# Recognition of a DUF4864 domain by an antibody Fv

A lone arginine supplies the only charged side chain at this site on a DUF4864 domain-containing protein. The rest is largely small or nonpolar residues, spread over helices, a loop and strands.

Target sequence: MLLACASGAPASPDPVPSPDLAPEAVVKIVVGALQQNDEPADDAGIATAFRFASPGNQAATGPLARFTAMIRGGYSDMLDFERATYGRMVFQGDEAAQRVTLVQANGRRSTYVFALSKQVGGERDGCWMTDAVVPVAPQDDGLIRT

Starting Fv: VH: EVQLVQSGAEVKKPGASVKVSCKASGYIILMYQIYWVRQAPGQGLEWIGEINPAFRLKNFNEKFKSRATLTVDTSTSTAYLELSSLRSEDTAVYYCARSGESGYWGQGTLVTVSS VL: DIQMTQSPSSLSASVGDRVTITCKASQNIDNYLAWFQQKPGKAPKGLIYSATYLQSGVPSRFSGSGSGTDFTLTISSLQPEDFATYYCQQSNSFPFTFGQGTKVEIK

Predicted complex (target, then binder):
């Protein structure tokens, strides 16, 4: 029995990487977890984001305490933001990328590219996982006034 | 294919500064941290520090923190190490490397510090 | 700083031998351990990351094992191109530190 819910839903089980999750679902899980970073416990969202980080990403950014400091020090706009908009996922073989724009309660916007790959071998074989999340300049074509 | 290509060898006098470049190709430089390592002649490897190009967040070995500057020019996909107040014991080969799947190293830059 | 101690400092072996190199961390580093190969006059080359994951393009005769404080690099059947110096490196805590190296020489 898998979770599903969006708003007002009961607490979901802690999501884990799975070959059944499409890369779009992985990004939404990570972004949603960071949006509710302290649910059900302090920094639970950051822990979820780290759990979906590929082995190579974890080698570069871990342990979890170091990853947490990185998020808080450089990616803090990803925590507790008001809403997200998702660009089109772009695929190249077993790699994928998606642009995500986050809007803070104070109106500030931050845009990130999620880079993902489908894992080959090991415990996570067949799972899409995040290789990197990089900030990019906001696209002006994302403004609606024109 | 991933490549890290470094600038050429340098000869410096004590008290000078050196700036080593590391040009990345075959991947998006913003996706990975770059770290710097040196190796004195006949000796092991010593980690200097790293830079996260996305936010230019830096972490240093405290031994080098007061003298080392790490920068990235994303428009040229090039990372830089600048080391100031050089001493003869700074004579070493300086390497850049990509974090994560850390199999990708630059070819090394020999810096010789002598009078 | 976390000390990384390799054993042995050097060894002599013949082509076809099974070679084992160990690396001991002065405190728990979980799986934040990498192995590198370096030939004279060349840059290090990554072999293993996260203690057990083989880098892309590295021959399957190389394998890594261990977690916590005790780690092992194994070469199942030594080849002529494997005569080099091997280093472990921890990435659990700043500053990242390397073992002193293990030189593998032809017998």
């Amino acid at each position: 029995m898998l979770l599903a819910c969006a708003s007002g839903a009961p607490a979901s089980p802690d999501p884990v990487p799975s070959p059944d999750l499409a890369p779009e679902a992985v990004v939404k899980i990570v972004v949603g977890a960071l949006q509710q970073n302290d649910e059900p416990a302090d920094d639970a969202g950051i822990a979820t984001a780290f759990r979906f980080a590929s082995p190579g990403n974890q080698a570069a950014t871990g342990p979890l305490a170091r990853f947490t400091a990185m998020i808080r020090g450089g990616y803090s706009d990803m925590l507790d933001f008001e809403r997200a908009t998702y660009g089109r996922m772009v695929f190249q073989g077993d790699e994928a990328a998606q642009r995500v724009t986050l809007v803070q309660a104070n109106g500030r916007r931050s845009t990130y590219v999620f880079a993902l790959s489908k894992q080959v071998g090991g415990e996570r074989d067949g799972c899409w996982m995040t290789d990197a999340v990089v900030p990019v300049a906001p696209q002006d074509d994302g403004l609606i006034r024109t | 294919e991933v490549q890290l290509v470094q600038s050429g060898a340098e000869v410096k006098k004590p008290g000078a500064s050196v700036k080593v470049s590391c040009k990345a190709s075959g991947y998006i430089i913003l996706m990975y941290q770059i770290y710097w390592v040196r190796q004195a002649p006949g000796q092991g490897l010593e980690w200097i520090g790293e830079i996260n190009p996305a936010f230019r967040l830096k972490n240093f070995n405290e031994k080098f923190k007061s003298r080392a500057t790490l920068t990235v020019d994303t428009s040229t996909s090039t990372a830089y190490l600048e080391l100031s107040s050089l001493r003869s014991e700074d004579t070493a080969v300086y390497y850049c490397a990509r974090s994560g799947e850390s199999g990708y190293w630059g070819q090394g830059t020999l810096v010789t510090v002598s009078s | 700083d976390i000390q990384m101690t390799q054993s042995p400092s050097s060894l002599s072996a013949s082509v076809g031998d099974r070679v084992t190199i160990t690396c001991k961390a002065s405190q728990n580093i979980d799986n934040y351990l990498a192995w590198f190969q370096q030939k004279p006059g060349k840059a290090p080359k990554g072999l293993i990351y996260s203690a057990t994951y083989l880098q892309s393009g590295v021959p399957s005769r190389f394998s890594g094992s261990g977690s916590g404080t005790d780690f092992t690099l194994t070469i199942s059947s030594l080849q002529p191109e494997d005569f080099a110096t091997y280093y472990c490196q921890q990435s659990n805590s700043f500053p990242f530190t390397f073992g002193q190296g293990t030189k593998v020489e032809i017998k």

All structures here are computed, and every binding outcome is a prediction drawn from them rather than a measurement. Binder residues are marked HC (heavy chain) or LC (light chain) and numbered sequentially along each chain; unmarked residues belong to the target.

Initially, Arg66 forms a salt bridge with HC Glu50, hydrogen-bonds to HC Gln33 and lies against LC Phe94. The starting Fv serves as the current lead.

## LC p.Tyr32Leu and p.Ser91His

With LC p.Tyr32Leu and p.Ser91His, predicted binding is down against the current lead. LC Tyr32, in CDR-L1, rests on Ala59, Gly62 and Pro63, which LC Ser91 in CDR-L3 only grazes. The variant cannot be placed reliably. Losing a flat ring or crowding its neighbourhood could be responsible.

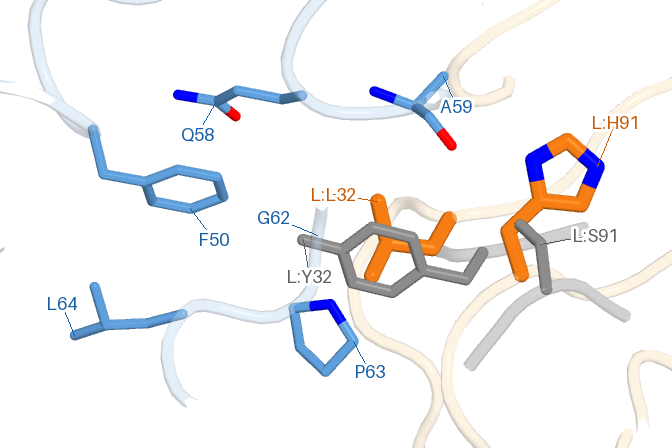
LC p.Tyr32Leu and p.Ser91His near Ala59, Gly62 and Pro63, with old side chains gray, new ones orange and target residues blue. Here and below, any dashes link polar atoms that lie close in one sampled model; a bond that most other predictions lack is treated as absent in the text.

## LC p.Tyr32His

The LC p.Tyr32His variant underperforms the current lead in predicted binding, and its placement is uncertain. Histidine keeps a ring but is smaller and more polar. Glycine and proline offer a surface well suited to aromatic packing, and tyrosine probably covers it better.

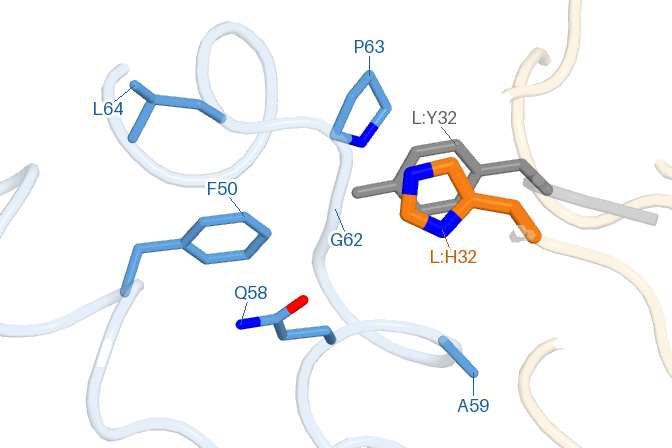
LC p.Tyr32His beside Ala59, Gly62 and Pro63.

## HC p.Leu30Ile and p.Gln33Arg

When HC p.Leu30Ile and p.Gln33Arg enter CDR-H1, predicted affinity falls. HC Leu30 ordinarily meets Val134, while HC Gln33 bonds to Arg66. No dependable arrangement emerges for the variant. Repulsion between two arginines is plausible, although isoleucine's different branching may also contribute.

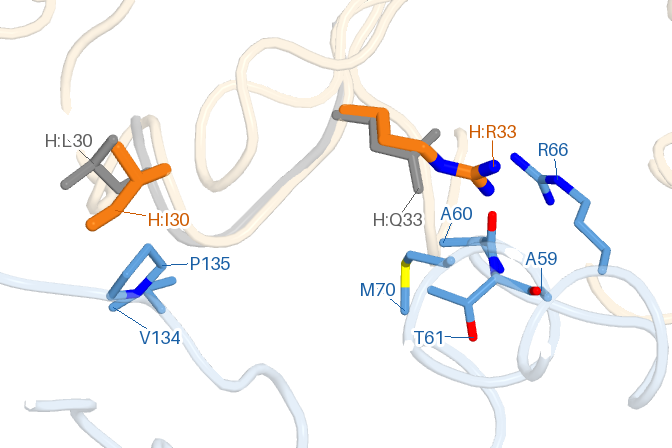
HC p.Gln33Arg and p.Leu30Ile, overlaid on the earlier pose, near Arg66 and Val134.

## HC p.Glu101Asp

All told, the HC p.Glu101Asp variant is predicted to bind more strongly, and it becomes the current lead. In CDR-H3, glutamate lies against Gly56, whereas the shorter aspartate just brushes it. The charge is unchanged, and the contacts do not explain the gain.

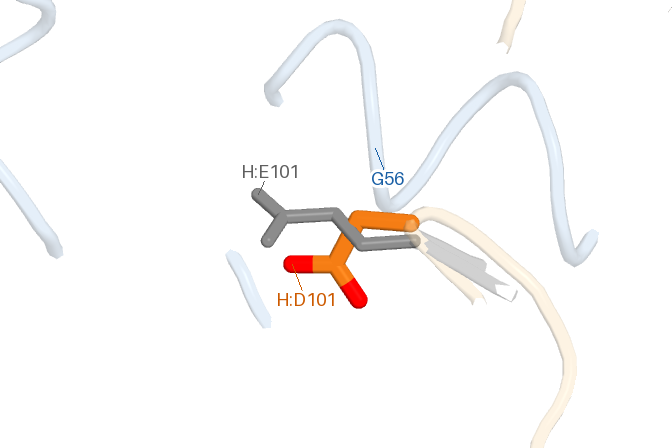
HC p.Glu101Asp beside Gly56.

## HC p.Asn52Met, HC p.Arg56Asp and LC p.Tyr49Ile

With HC p.Asn52Met, HC p.Arg56Asp and LC p.Tyr49Ile, predicted binding is about flat, so the current lead stays. In CDR-H2, HC Met52 nestles against Met70 and Tyr75, where asparagine only skimmed Met70. HC position 56 has no lasting contact with either charge. The framework residue LC Ile49 trades tyrosine's contacts with Pro55 and Gly56 for Ala59. Gains and losses may cancel.

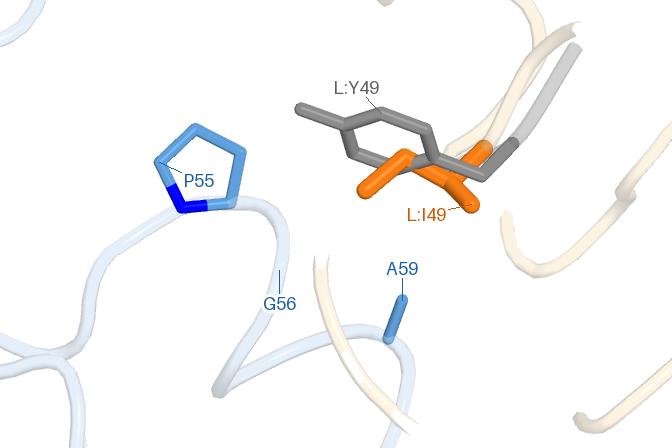
LC p.Tyr49Ile near Pro55, Gly56 and Ala59.

## HC p.Ala54Ser and LC p.Tyr32Asn

The variant combining HC p.Ala54Ser and LC p.Tyr32Asn falls far short of the current lead in predicted binding. HC Ala54 had rested on Pro135, and LC Tyr32 on Gly62 and Pro63. Both replacements introduce small polar groups at largely nonpolar contacts, a possible reason why the complex is no longer modelled with confidence.

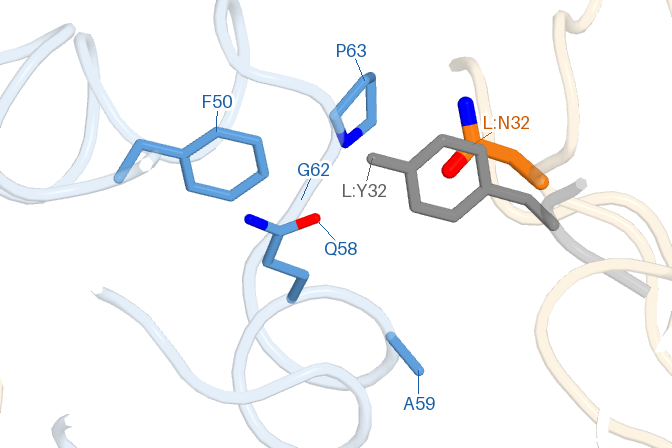
LC p.Tyr32Asn near Ala59, Gly62 and Pro63.

## HC p.Leu30Met, HC p.Phe55Leu and LC p.Asn92Phe

When HC p.Leu30Met, HC p.Phe55Leu and LC p.Asn92Phe are introduced, predicted affinity rises sharply, and all three are carried forward. HC Met30 preserves the Val134 contact. HC Leu55, in CDR-H2, keeps Gly74 and Tyr75 but exchanges Pro135 for Met70. In CDR-L3, LC Phe92 settles onto Pro63, which asparagine hardly reached.

Arg66 also changes partners, losing the HC Glu50 salt bridge while gaining a hydrogen bond to the LC Ser91 backbone and contact with LC Phe96. Fuller enclosure of the proline and arginine may explain the gain, but no replacement can be credited alone.

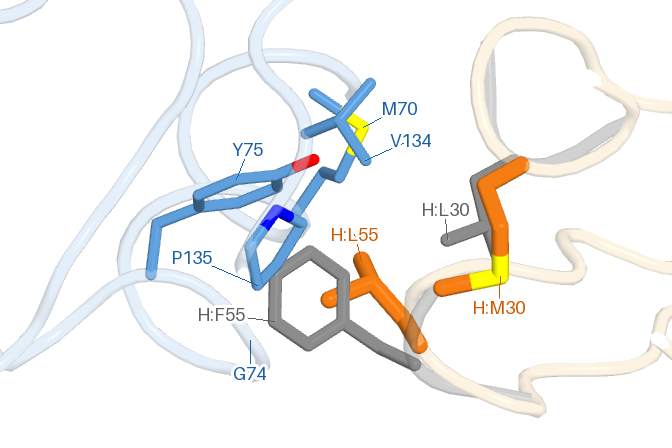
HC p.Phe55Leu and p.Leu30Met near Met70, Gly74, Tyr75, Val134 and Pro135.

## HC p.Tyr32Lys and p.Gly100Ser

Overall, the variant with HC p.Tyr32Lys and p.Gly100Ser is expected to bind more strongly and becomes the current lead. HC position 32, in CDR-H1, holds no steady contact before or after. In CDR-H3, glycine grazes Gly56, Ala59 and Ala60, and serine only Ala60. LC Tyr49 meanwhile picks up Ala59, so the benefit may be indirect.

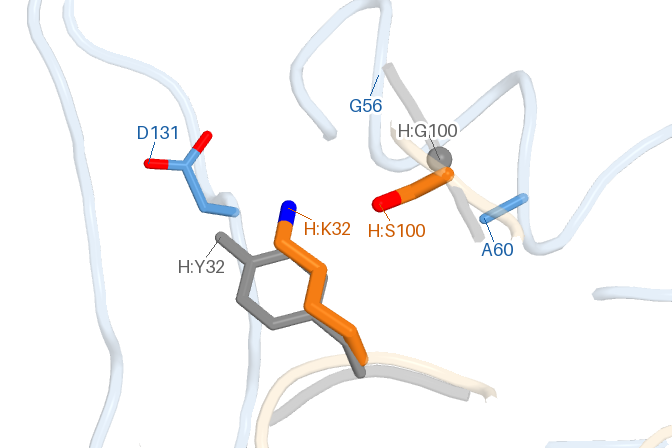
HC p.Gly100Ser and p.Tyr32Lys near Gly56, Ala60 and Asp131.

## HC p.Ser100Gly and LC p.Tyr53Ser

With HC p.Ser100Gly and LC p.Tyr53Ser, predicted binding is roughly level, and neither is kept. HC Gly100 again skims Gly56, Ala59 and Ala60. In CDR-L2, LC Ser53 gives up tyrosine's contact with Pro55. LC Tyr49 loses Gly56 and Ala59, while HC Leu55 gains Pro135. The ring on Pro55 appears dispensable in this combination.

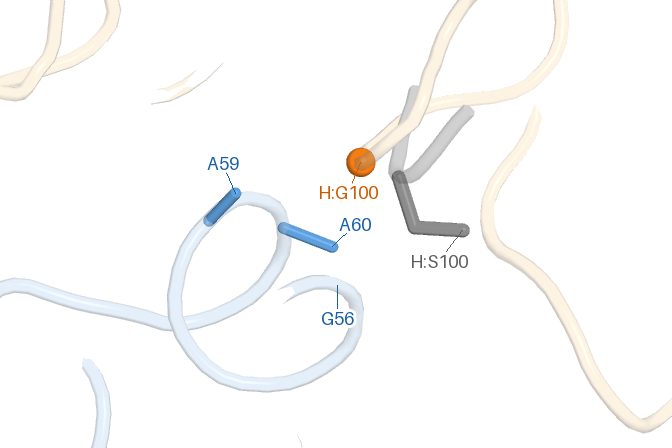
HC p.Ser100Gly near Gly56, Ala59 and Ala60.

## HC p.Leu55Gly and LC p.Tyr32His

The variant bearing HC p.Leu55Gly and LC p.Tyr32His trails the current lead badly in predicted binding, with no trustworthy placement. Glycine removes the side chain covering Gly74 and Tyr75, while histidine shrinks the ring over Ala59, Gly62 and Pro63. Histidine was already unfavourable alone, so glycine's share is unclear.

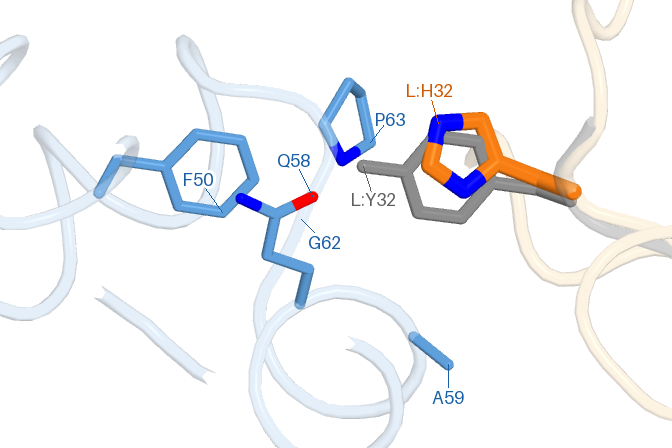
LC p.Tyr32His, overlaid on the earlier pose, near Ala59, Gly62 and Pro63.

## HC p.Ser102Gly

When HC p.Ser102Gly goes into CDR-H3, predicted affinity falls. Neither residue engages the target steadily, but LC Tyr49 loses its contact with Ala59. Glycine allows more backbone freedom and may loosen a loop that helps position its neighbours.

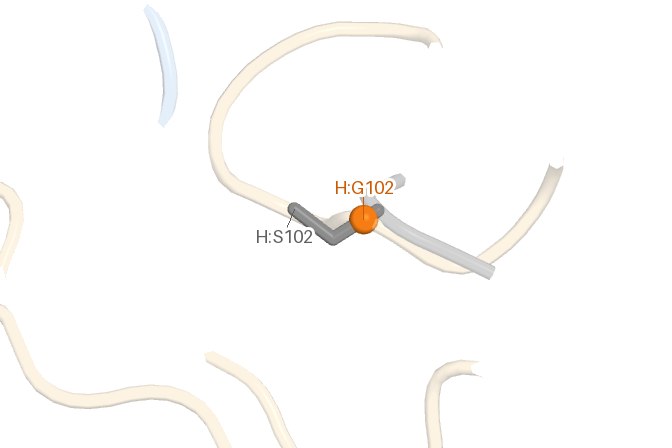
HC p.Ser102Gly, with no target residue close enough to be drawn.

## HC p.Leu55Ser, HC p.Leu57His and LC p.Tyr32Gln

Taken together, HC p.Leu55Ser, HC p.Leu57His and LC p.Tyr32Gln give a variant predicted to bind far more weakly. Polar residues displace HC Leu55 from Gly74 and Tyr75, HC Leu57 from the edge of Met70, and LC Tyr32 from Ala59, Gly62 and Pro63. The resulting arrangement is uncertain, and lost packing on both chains is a likely cause.

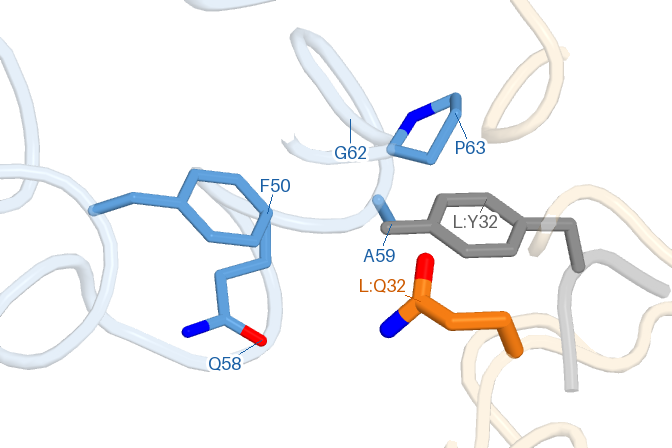
LC p.Tyr32Gln near Ala59, Gly62 and Pro63.

## HC p.Leu57Asp and LC p.Tyr53Leu

With HC p.Leu57Asp and LC p.Tyr53Leu, predicted binding is up, and this variant becomes the current lead. HC Asp57, in CDR-H2, relinquishes leucine's faint contact with Met70. LC Leu53 only brushes Pro55, where tyrosine sat firmly, and LC Tyr49 loses Gly56. However, the LC Phe92 backbone gains a hydrogen bond to Arg66, suggesting that a shift in seating outweighs the lost contacts.

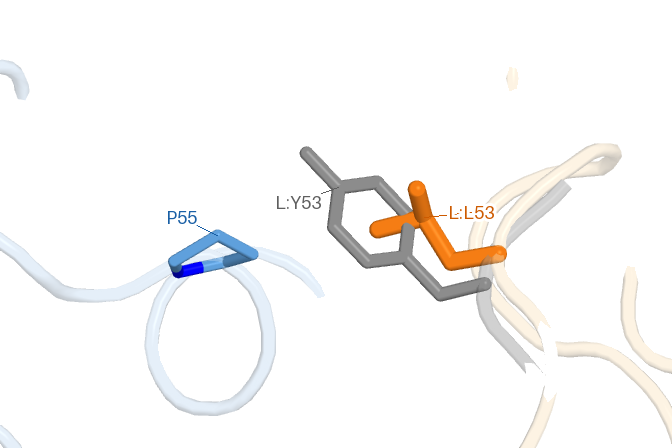
LC p.Tyr53Leu beside Pro55.

## HC p.Ser100Arg, LC p.Tyr32Trp and LC p.Ser91Glu

The variant with HC p.Ser100Arg, LC p.Tyr32Trp and LC p.Ser91Glu greatly underperforms the current lead in predicted binding and cannot be positioned confidently. HC Ser100 had no stable contact, LC Tyr32 covered Ala59, Gly62 and Pro63, and LC Ser91 bonded to Arg66. That bond uses the backbone, so an acidic side chain need not improve it. All three replacements add bulk, which may overcrowd the interface.

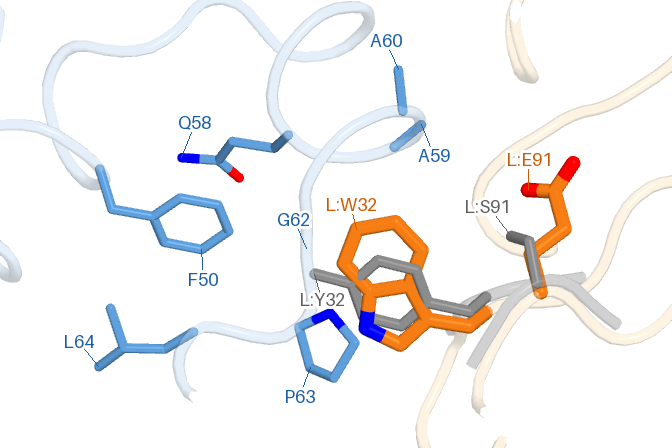
LC p.Tyr32Trp and p.Ser91Glu, overlaid on the earlier pose, near Ala59, Gly62 and Pro63.

## The accumulated replacements

The best design carries HC p.Leu30Met, p.Tyr32Lys, p.Phe55Leu, p.Leu57Asp, p.Gly100Ser and p.Glu101Asp, with LC p.Tyr53Leu and p.Asn92Phe. It is predicted to bind far more strongly than the starting Fv, through a confidently modelled interface.

Final Fv: VH: EVQLVQSGAEVKKPGASVKVSCKASGYIIMMKQIYWVRQAPGQGLEWIGEINPALRDKNFNEKFKSRATLTVDTSTSTAYLELSSLRSEDTAVYYCARSSDSGYWGQGTLVTVSS VL: DIQMTQSPSSLSASVGDRVTITCKASQNIDNYLAWFQQKPGKAPKGLIYSATLLQSGVPSRFSGSGSGTDFTLTISSLQPEDFATYYCQQSFSFPFTFGQGTKVEIK

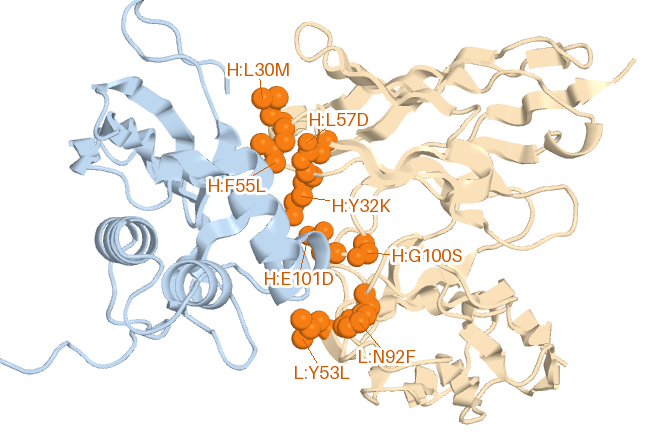
The final complex, with the target pale blue, the binder pale orange and changed side chains as orange spheres.

## What the target asks of a binder

The predictions favour aromatic cover over Ala59, Gly62 and Pro63, supplied by LC Tyr32 and, on the proline, LC Phe92. Every variant replacing that tyrosine fares worse, though only histidine is tested alone. Arg66 is held by backbone hydrogen bonds from LC Ser91 and LC Phe92, with LC Phe94 and LC Phe96 alongside; the original salt bridge appears unnecessary.

On the heavy chain, the favoured design uses nonpolar side chains: HC Met30 on Val134, HC Met31 on Ala132, and HC Leu55 on Gly74 and Tyr75. The compact HC Ser99 and HC Asp101 meet Ala60 and Gly56, and serine is preferred to glycine at HC position 102.

Combined replacements also suggest avoiding positive charge at HC position 33 facing Arg66, bulk at LC position 91, and glycine or serine at HC position 55.